The target is a c-type cytochrome from Sphingobium.

Target sequence: MTRALLTASLLLFGAVGIGRAGLPPMGVLPAAITDPDLARSDYVENCGGCHGVQGSAAPAALPELRGRVGWFLCTPRTRAYLIRLPNVALSRIKDNQQLADMMNFVVFGLGGGSVPQGSAPFTAEEIAHERRFALSSASLTAERARHVETAIRQCHAPASLRQLFPSKAR

Starting binder: QGYTREEVFAIARRQLPPEHYARLVARVRAALAAGRRPSRPRRVSPRILGQQKRYPSPADRETFFEVMLLRV

Predicted structure:
């Protein structure tokens, strides 16, 4: 009786340990992603060389996406900010559904537990609209800081979200 | 131009430690047997495959090759 209860408790703790390999665990991908394998490969081809194939420990001094990027789904302005990043808005991915799939892989997959409950996936229409307003490289530091503060203040993201960009703030 | 799946496997074999390559092969073959196919398959260009050099970690290079092998 008591051994069976301890075994059940260990199984529960074992399941919780899925992300124990030094990374926050991947999130569940939304059904809105029409081609999950293409979305993952598009991320790797277009973003992974700088942000890392797992969205962490990037080869360059760029923001860690893993377990963090999902917070930017929390308001319309923070969602738009992600799409308006020049590397996203001006990407070689011309098909807006394909770009939406990639961005949903990023925010739901790599973002994982940082996605606020009830967040809607990006749609091809939202991508098509927002990508027309790409931010300039000159504004990126200020825009990033502003949206990080919005996520912390309005959405209760952890203060550690500021550590996405500590070296670039200098 | 571009590498076939067979050619990407050959490159991965040279670029990964044996235990990482064996794990890569097993995972890709299992995924293909389970019916995973991209909706827009295409060969991997040398420019894209060259990105493997940006990953000093063998685990990250293994993941990179897995993604490329399921793209083809």
């Amino acid at each position: 009786m008591t051994r069976a209860l301890l075994t059940a408790s260990l199984l529960l703790f074992g399941a919780v340990g899925i992300g124990r390999a030094g990374l926050p665990p991947m999130g569940v991908l939304p059904a809105a992603i029409t081609d999950p394998d293409l979305a993952r490969s598009d991320y790797v081809e277009n973003c992974g060389g700088c942000h890392g194939v797992q969205g962490s420990a990037a080869p360059a001094a760029l923001p860690e996406l893993r377990g963090r990027v999902g917070w930017f789904l929390c308001t319309p302005r923070t969602r738009a900010y992600l799409i308006r990043l020049p590397n996203v808005a001006l990407s070689r991915i011309k098909d807006n559904q394909q770009l939406a799939d990639m961005m949903n892989f990023v925010v739901f997959g790599l973002g994982g537990g940082s996605v606020p409950q009830g967040s809607a996936p990006f749609t091809a229409e939202e991508i098509a609209h927002e990508r027309r307003f790409a931010l300039s490289s000159a504004s990126l530091t200020a825009e990033r800081a502003r949206h990080v503060e919005t996520a912390i203040r309005q959405c209760h993201a952890p203060a550690s979200l500021r550590q996405l960009f500590p070296s670039k703030a200098r | 131009q571009g590498y076939t799946r067979e050619e990407v496997f050959a490159i991965a074999r040279r670029q990964l430690p044996p235990e990482h390559y064996a794990r890569l092969v097993a995972r890709v073959r299992a995924a293909l047997a389970a019916g995973r196919r991209p909706s827009r398959p295409r060969r991997v260009s040398p420019r894209i495959l060259g990105q493997q050099k940006r990953y000093p970690s063998p685990a990250d290079r293994e993941t990179f090759f897995e993604v490329m092998l399921l793209r083809v």

All structures and effects on binding described here were computational calls, drawn from how a structure prediction model judged the interface, and none was measured.

## Candidate 1

Introduced into the starting binder, R37E/V67F produced a large predicted loss in binding. The model could no longer place the binder reliably. The binder's Val67, in helix 4, had rested against the target's Arg40, Ser41 and Val44, where phenylalanine may have been too bulky. Loop position 37 only grazed the target's Asp37, but glutamate there could have repelled it. Either change might have been responsible.

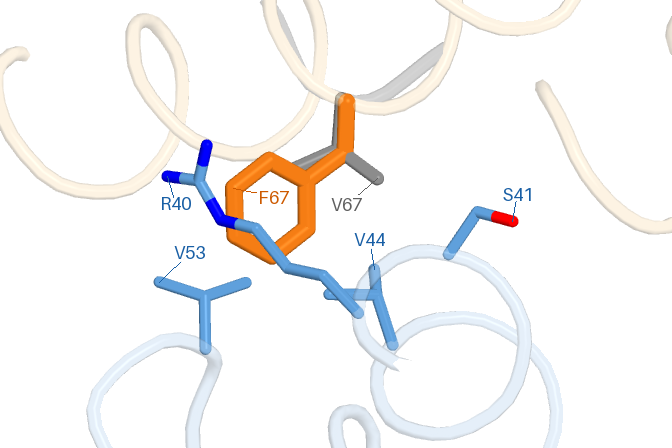
V67F laid onto the earlier pose beside target Arg40, Ser41, Val44 and Val53, with the old side chain gray, the new one orange and target residues blue. Each close-up shows one of several predicted models, with close polar atoms joined by dashes; the discussion ignores those that don't recur across predictions.

## Candidate 2

Carrying P38R/R54H, the binder was predicted to bind worse than the running best, still the starting design. No dependable pose emerged. The binder's Arg54, in helix 3, had lain against the target's Gly49, which a shorter histidine might not reach. Binder Pro38 had no lasting contact, though replacing a proline can loosen a loop.

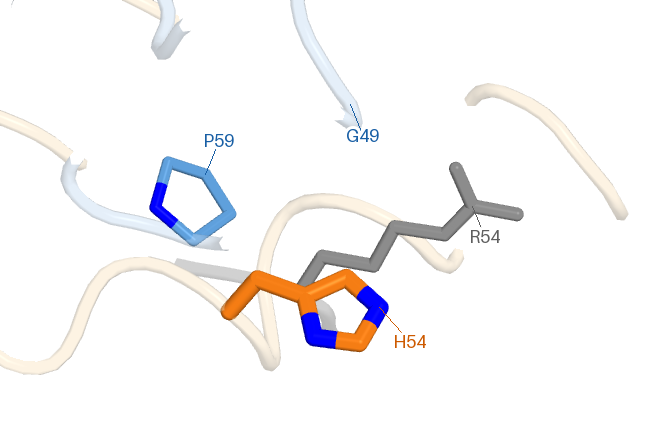
R54H near the target's Gly49 and Pro59.

## Candidate 3

With Q51A/V67S in place, the target was engaged far worse in the model than by the running best, and the binder's placement became uncertain. Alanine could not supply the side-chain hydrogen bond from binder Gln51, in helix 3, to the backbone of target Glu45. Serine put a small polar group where binder Val67 had covered target Val44. Both losses plausibly mattered.

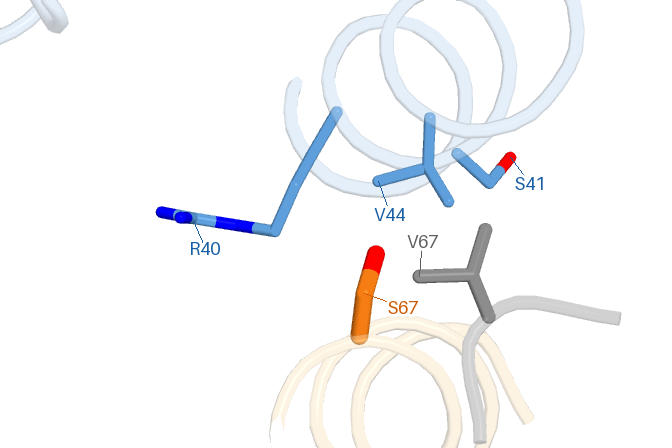
V67S beside the target's Arg40, Ser41 and Val44.

## Candidate 4

Once E66A was made, binding was expected to decrease relative to the running best. The binder's Glu66, in helix 4, had only brushed the target's Arg40, yet without it the model found no convincing arrangement. Opposite charges attract without close packing, so the glutamate may have helped more than its faint contact suggested.

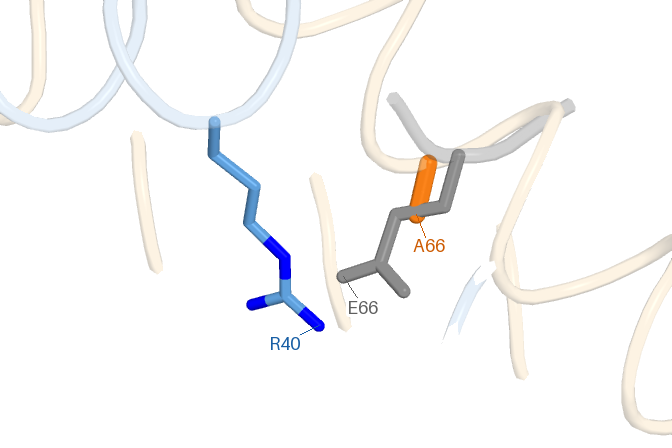
E66A near the target's Arg40.

## Candidate 5

With P38Y/F64L applied, predicted binding was reduced, and the pose was unresolved. The binder's Phe64, in helix 4, had covered the target's Val44 and Val53. Leucine is also hydrophobic but offers less surface, so it perhaps filled that patch poorly. Losing the binder's loop proline could equally have contributed.

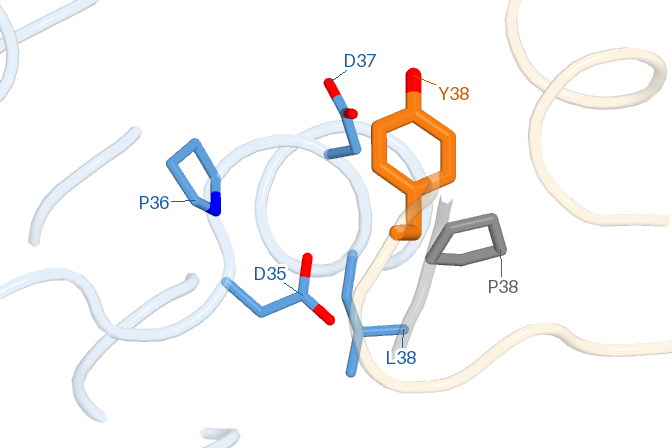
P38Y laid onto the earlier pose near target Asp35, Pro36, Asp37 and Leu38.

## Candidate 6

The predicted interface for D60E was far worse than that of the running best, with no trustworthy placement. The binder's Asp60, in helix 4, had leaned on target Val53 and hydrogen-bonded to target Gln54. Glutamate kept the charge and added just one methylene, suggesting that side-chain length and geometry mattered here.

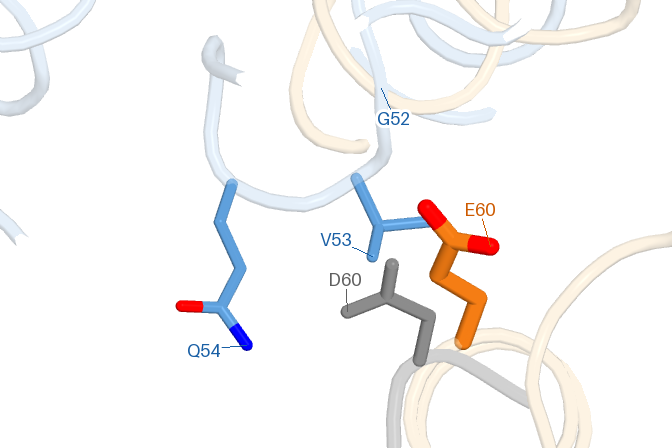
D60E laid onto the earlier pose beside target Gly52, Val53 and Gln54.

## Candidate 7

Introduced into the running best, R40Y/Q51R produced a large computed loss in binding, and the complex could not be modelled with confidence. The binder's own Arg40, in a loop, had touched target Leu38, formed a salt bridge with target Asp95 and hydrogen-bonded to target Gln98. Tyrosine could not keep that charge pair, while arginine at binder position 51 may have been too long for the bond to the target's Glu45 backbone.

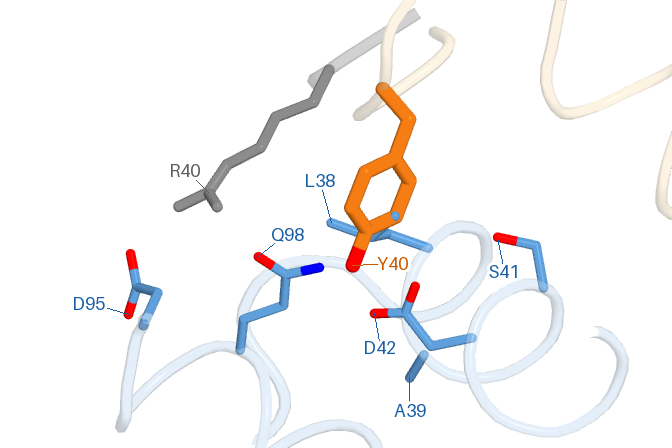
R40Y laid onto the earlier pose near target Leu38, Asp95 and Gln98.

## Candidate 8

Carrying R54Q/D60S, the binder was expected to bind far worse than the running best. Its position on the target was left undetermined. Both replacements were shorter and uncharged, which may have weakened binder residue 54 against target Gly49 and binder residue 60 against target Val53 and Gln54. Their effects could not be separated.

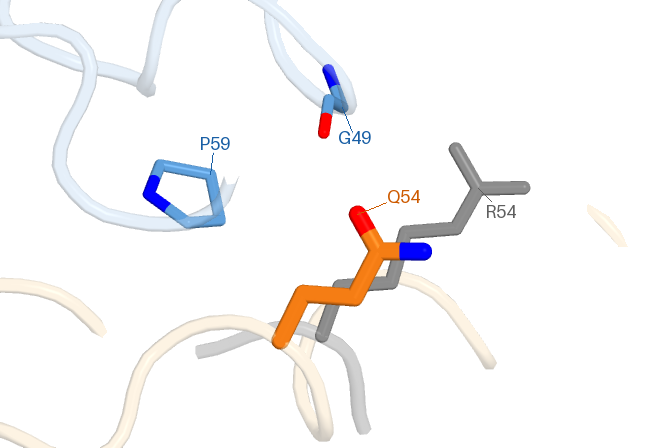
R54Q near the target's Gly49 and Pro59.

## Candidate 9

With S39A in place, the target was predicted to be engaged about as well as by the running best, and the change was not kept. Binder Ser39, in the loop, had hydrogen-bonded to target Asp35. Alanine did so through its backbone and also packed against that residue, so the hydroxyl seemed dispensable. Binder Arg40 gained a backbone bond to target Asp35 and binder Met68 met target Val44, but binder Arg42 lost its salt bridge to target Glu45.

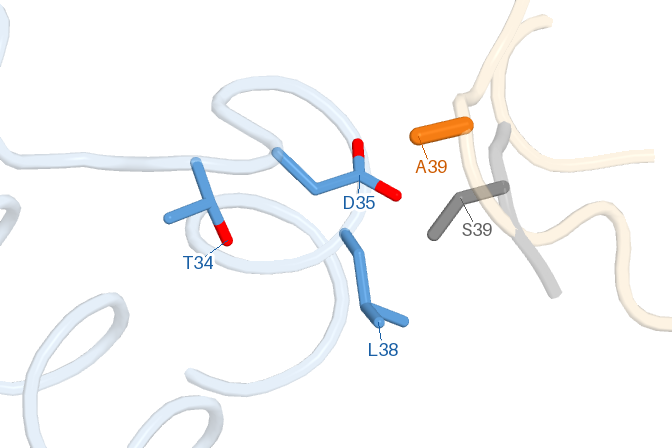
S39A beside the target's Thr34, Asp35 and Leu38.

## Candidate 10

Once P56R was made, binding was expected to increase, and this candidate became the running best. Neither proline nor arginine at this loop position held a steady contact, so the contacts did not explain the gain. Freeing the backbone next to the binder's Tyr55, which sat on target Gly52 and Val53, was one possible cause.

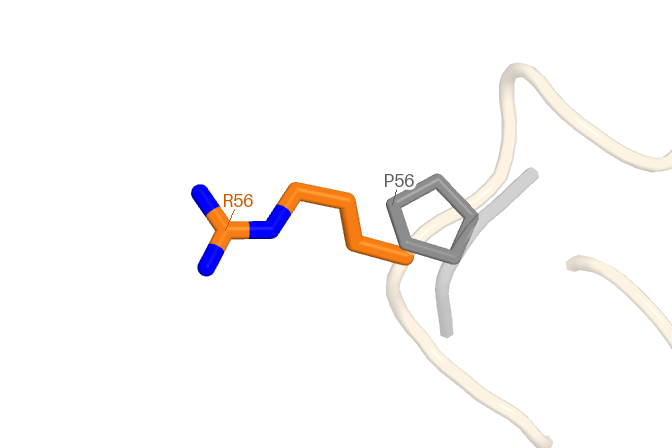
P56R, with no target residue close enough to be drawn.

## Candidate 11

With R14E/T63E applied, modelled binding was reduced. Binder position 14, in helix 1, stayed clear of the target. In helix 4, Glu63 kept threonine's contact with target Val53, adding a salt bridge to target Arg40 and a hydrogen bond to target Gln54. Binder Arg42 also paired with target Asp42, while binder Val67 lost touch with target Arg40. Extra polar contacts thus did not guarantee a better prediction, perhaps because charged groups must shed water to form them.

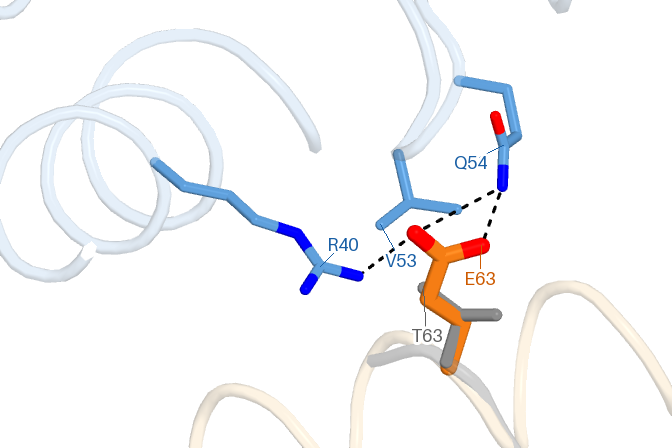
T63E beside the target's Arg40, Val53 and Gln54.

## Candidate 12

The computed interface for I48T/D60Q was far worse than that of the running best. Binder Thr48, in helix 3, still touched target Glu45, as isoleucine had. Binder Gln60 stayed on target Val53 and added a hydrogen bond to the backbone of target Ala57, while binder Tyr55 reached target Pro59. These contacts did not account for the drop, although it fitted the earlier poor results from replacing the binder's Asp60.

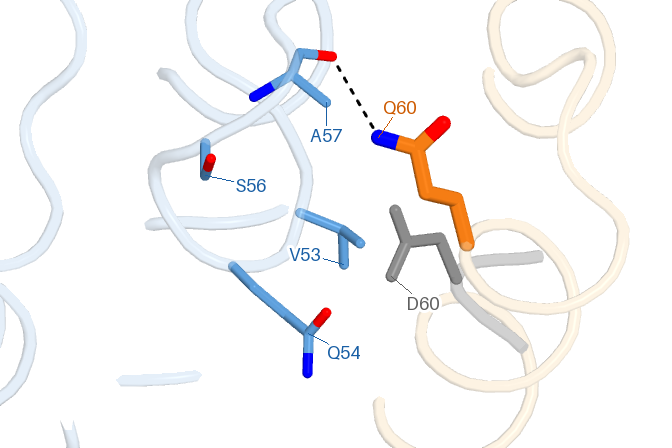
D60Q beside the target's Val53, Gln54, Ser56 and Ala57.

## Candidate 13

Introduced into the running best, R36Y/R40K produced a predicted gain in binding, and both changes were carried forward. In the binder's loop, Tyr36 traded arginine's salt bridge with target Asp37 for packing, and removed a positive charge from beside target Arg40. Binder Lys40 retained the contacts with target Leu38 and Gln98 and restored the salt bridge to target Asp95, which the running best had lacked.

The pose also shifted. Binder Arg54 and Tyr55 met target Pro59, binder Asp60 paired with target Arg20, and binder Val67 left target Arg40. Neither change could be credited alone.

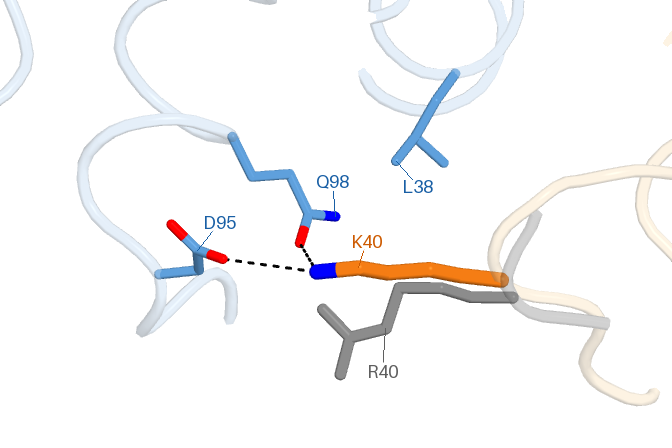
R40K near target Leu38, Asp95 and Gln98, with the old binder laid onto the new pose.

## Candidate 14

Carrying Y36R/S39A, the binder was predicted to bind better than the running best, which it replaced. The reinstated Arg36 scarcely touched target Asp37, and binder Ala39 bonded to target Asp35 through its backbone. Between them, binder Arg37 gained a backbone hydrogen bond to target Asp37, and binder Pro38 settled on target Asp37 and Leu38. A better-seated loop was the likely benefit. Since S39A alone had been neutral earlier, its value may have depended on its neighbors.

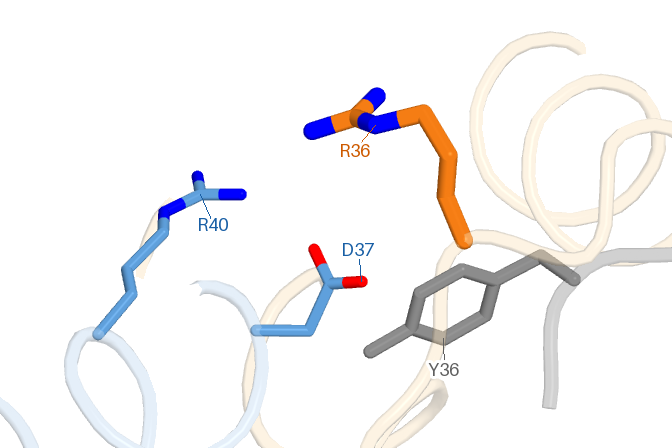
Y36R near target Asp37 and Arg40, with the old binder laid onto the new pose.

## Candidate 15

With R36V/P38V in place, the target was engaged far worse than by the running best, according to the prediction. Both valines lay against target Asp37, and Val38 also kept proline's contact with target Leu38, but binder Arg37 lost its backbone bond to target Asp37. Proline may have held the loop in shape, consistent with the losses whenever it was replaced, though it was never changed alone.

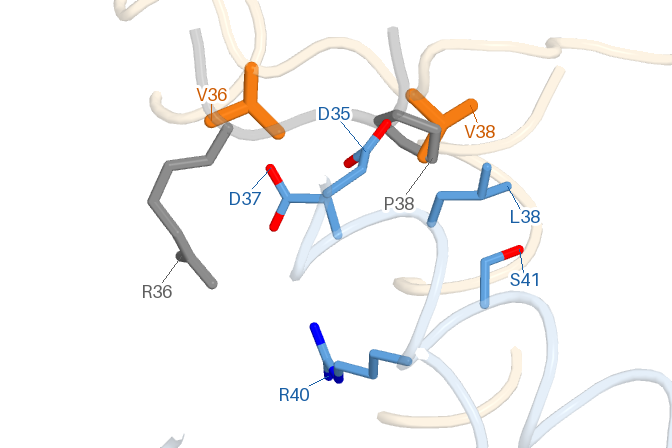
P38V and R36V near the target's Asp35, Asp37, Leu38 and Arg40.

## Candidate 16

Once T63E was made by itself, binding was expected to fall far below that of the running best. Unlike candidate 11, this one gave no reliable pose. Binder Thr63 had sat against target Val53, and both results suggested that a compact, neutral side chain suited this hydrophobic neighbor better than a long, charged one.

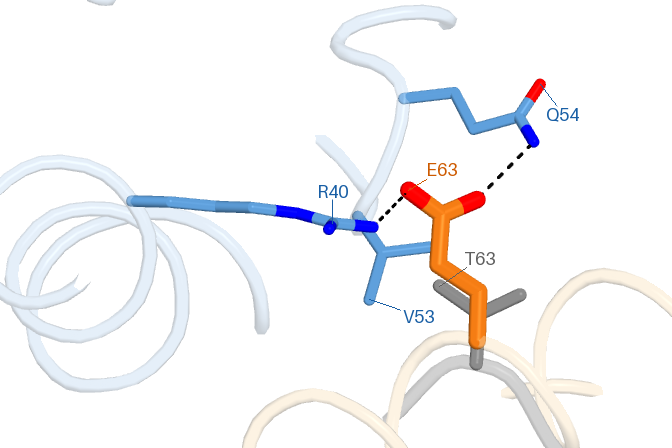
T63E beside the target's Arg40, Val53 and Gln54.

## Candidate 17

With I48L applied, predicted binding was enhanced, giving a new running best. Binder Leu48 rested on target Glu45 just as isoleucine had, and binder Arg42 gained contact with target Leu38. Leucine branches farther from the backbone and generally favors helices, so it may have steadied helix 3 or fitted the glutamate's nonpolar stem better.

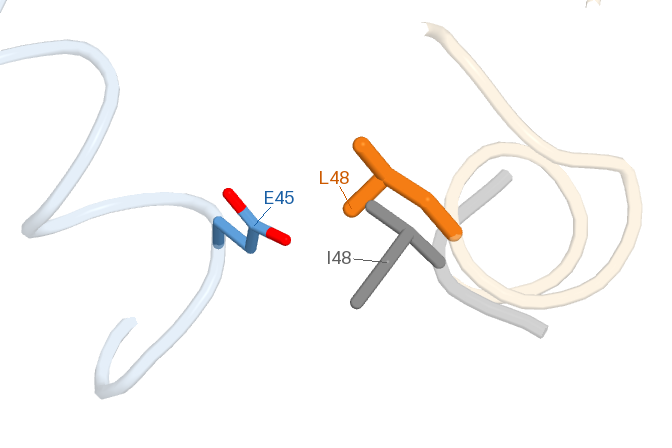
I48L against the target's Glu45.

## Candidate 18

The modelled interface for L48A/R54Y was far worse than that of the running best. Binder Ala48 still touched target Glu45, with less surface to offer. Binder Tyr54 stayed on target Gly49 but lacked the hydrogen bond that arginine by then made to its backbone.

The binder's loop also lost the Arg37 bond to target Asp37 and the Pro38 packing on target Asp37 and Leu38. New salt bridges, from binder Arg36 to target Asp37 and binder Arg47 to target Glu45, apparently did not compensate, nor did binder Ala39 packing on target Asp35.

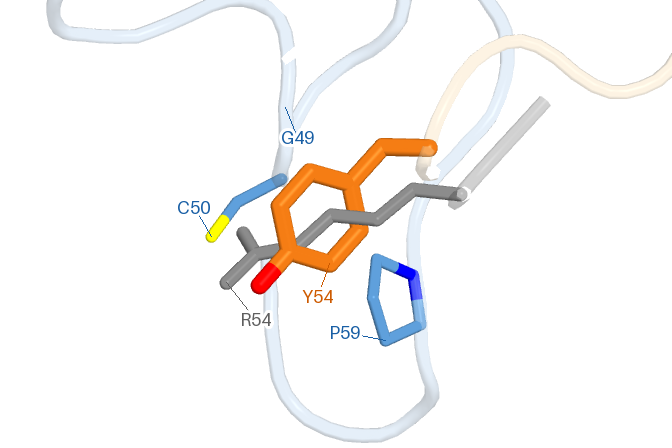
R54Y near the target's Gly49, Cys50 and Pro59.

## The design and its target

Candidate 17 was the best overall, carrying S39A/R40K/I48L/P56R relative to the start. Its predicted interface was confident and far better than the starting one.

Final binder: QGYTREEVFAIARRQLPPEHYARLVARVRAALAAGRRPAKPRRVSPRLLGQQKRYRSPADRETFFEVMLLRV

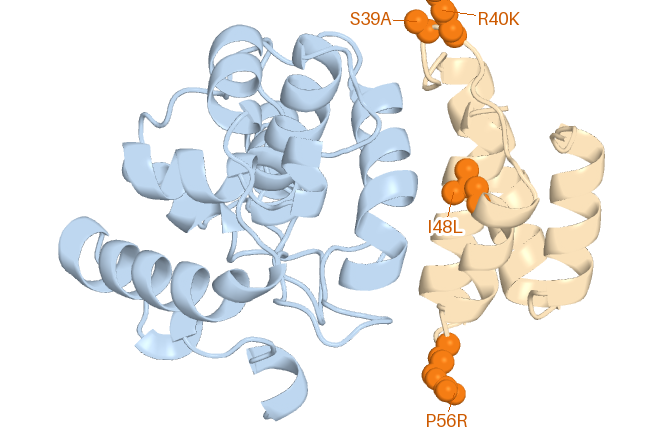
The whole final complex, with the target pale blue, the binder pale orange and side chains that differ from the start as orange spheres.

The predictions favored covering the target's Val44 and Val53 with binder helix 4, using aromatic Phe64, medium-sized hydrophobic Val67 and compact, neutral Thr63, with short, acidic Asp60 alongside. Around that patch, binder Glu66 formed a salt bridge with target Arg40, and binder Arg71 paired with target Glu45 and hydrogen-bonded to target Ser41.

Along helix 3 and just beyond, they favored leucine at binder position 48 against target Glu45, and hydrogen-bond donors for the target's backbone: Gln51 for Glu45, Arg54 for Gly49, and Tyr55 for Gly48 and Gly49. The binder's Tyr55 also covered target Gly52, Val53 and Pro59.

In the loop, they favored binder Pro38 on target Asp37 and Leu38, flanked by backbone bonds from binder Arg37 to target Asp37 and binder Ala39 to target Asp35. Binder Lys40 and Arg56 arrived with gains but held no steady contact in the final model.

The clearest changes to avoid were glutamate at binder positions 60 or 63 and alanine at 66, each unfavorable alone. Paired changes also argued, less directly, against replacing the binder's Pro38, Gln51, Arg54, Phe64 or Val67, or shrinking residue 48. Overall, the predictions favored close fit and backbone hydrogen bonds over simply adding salt bridges.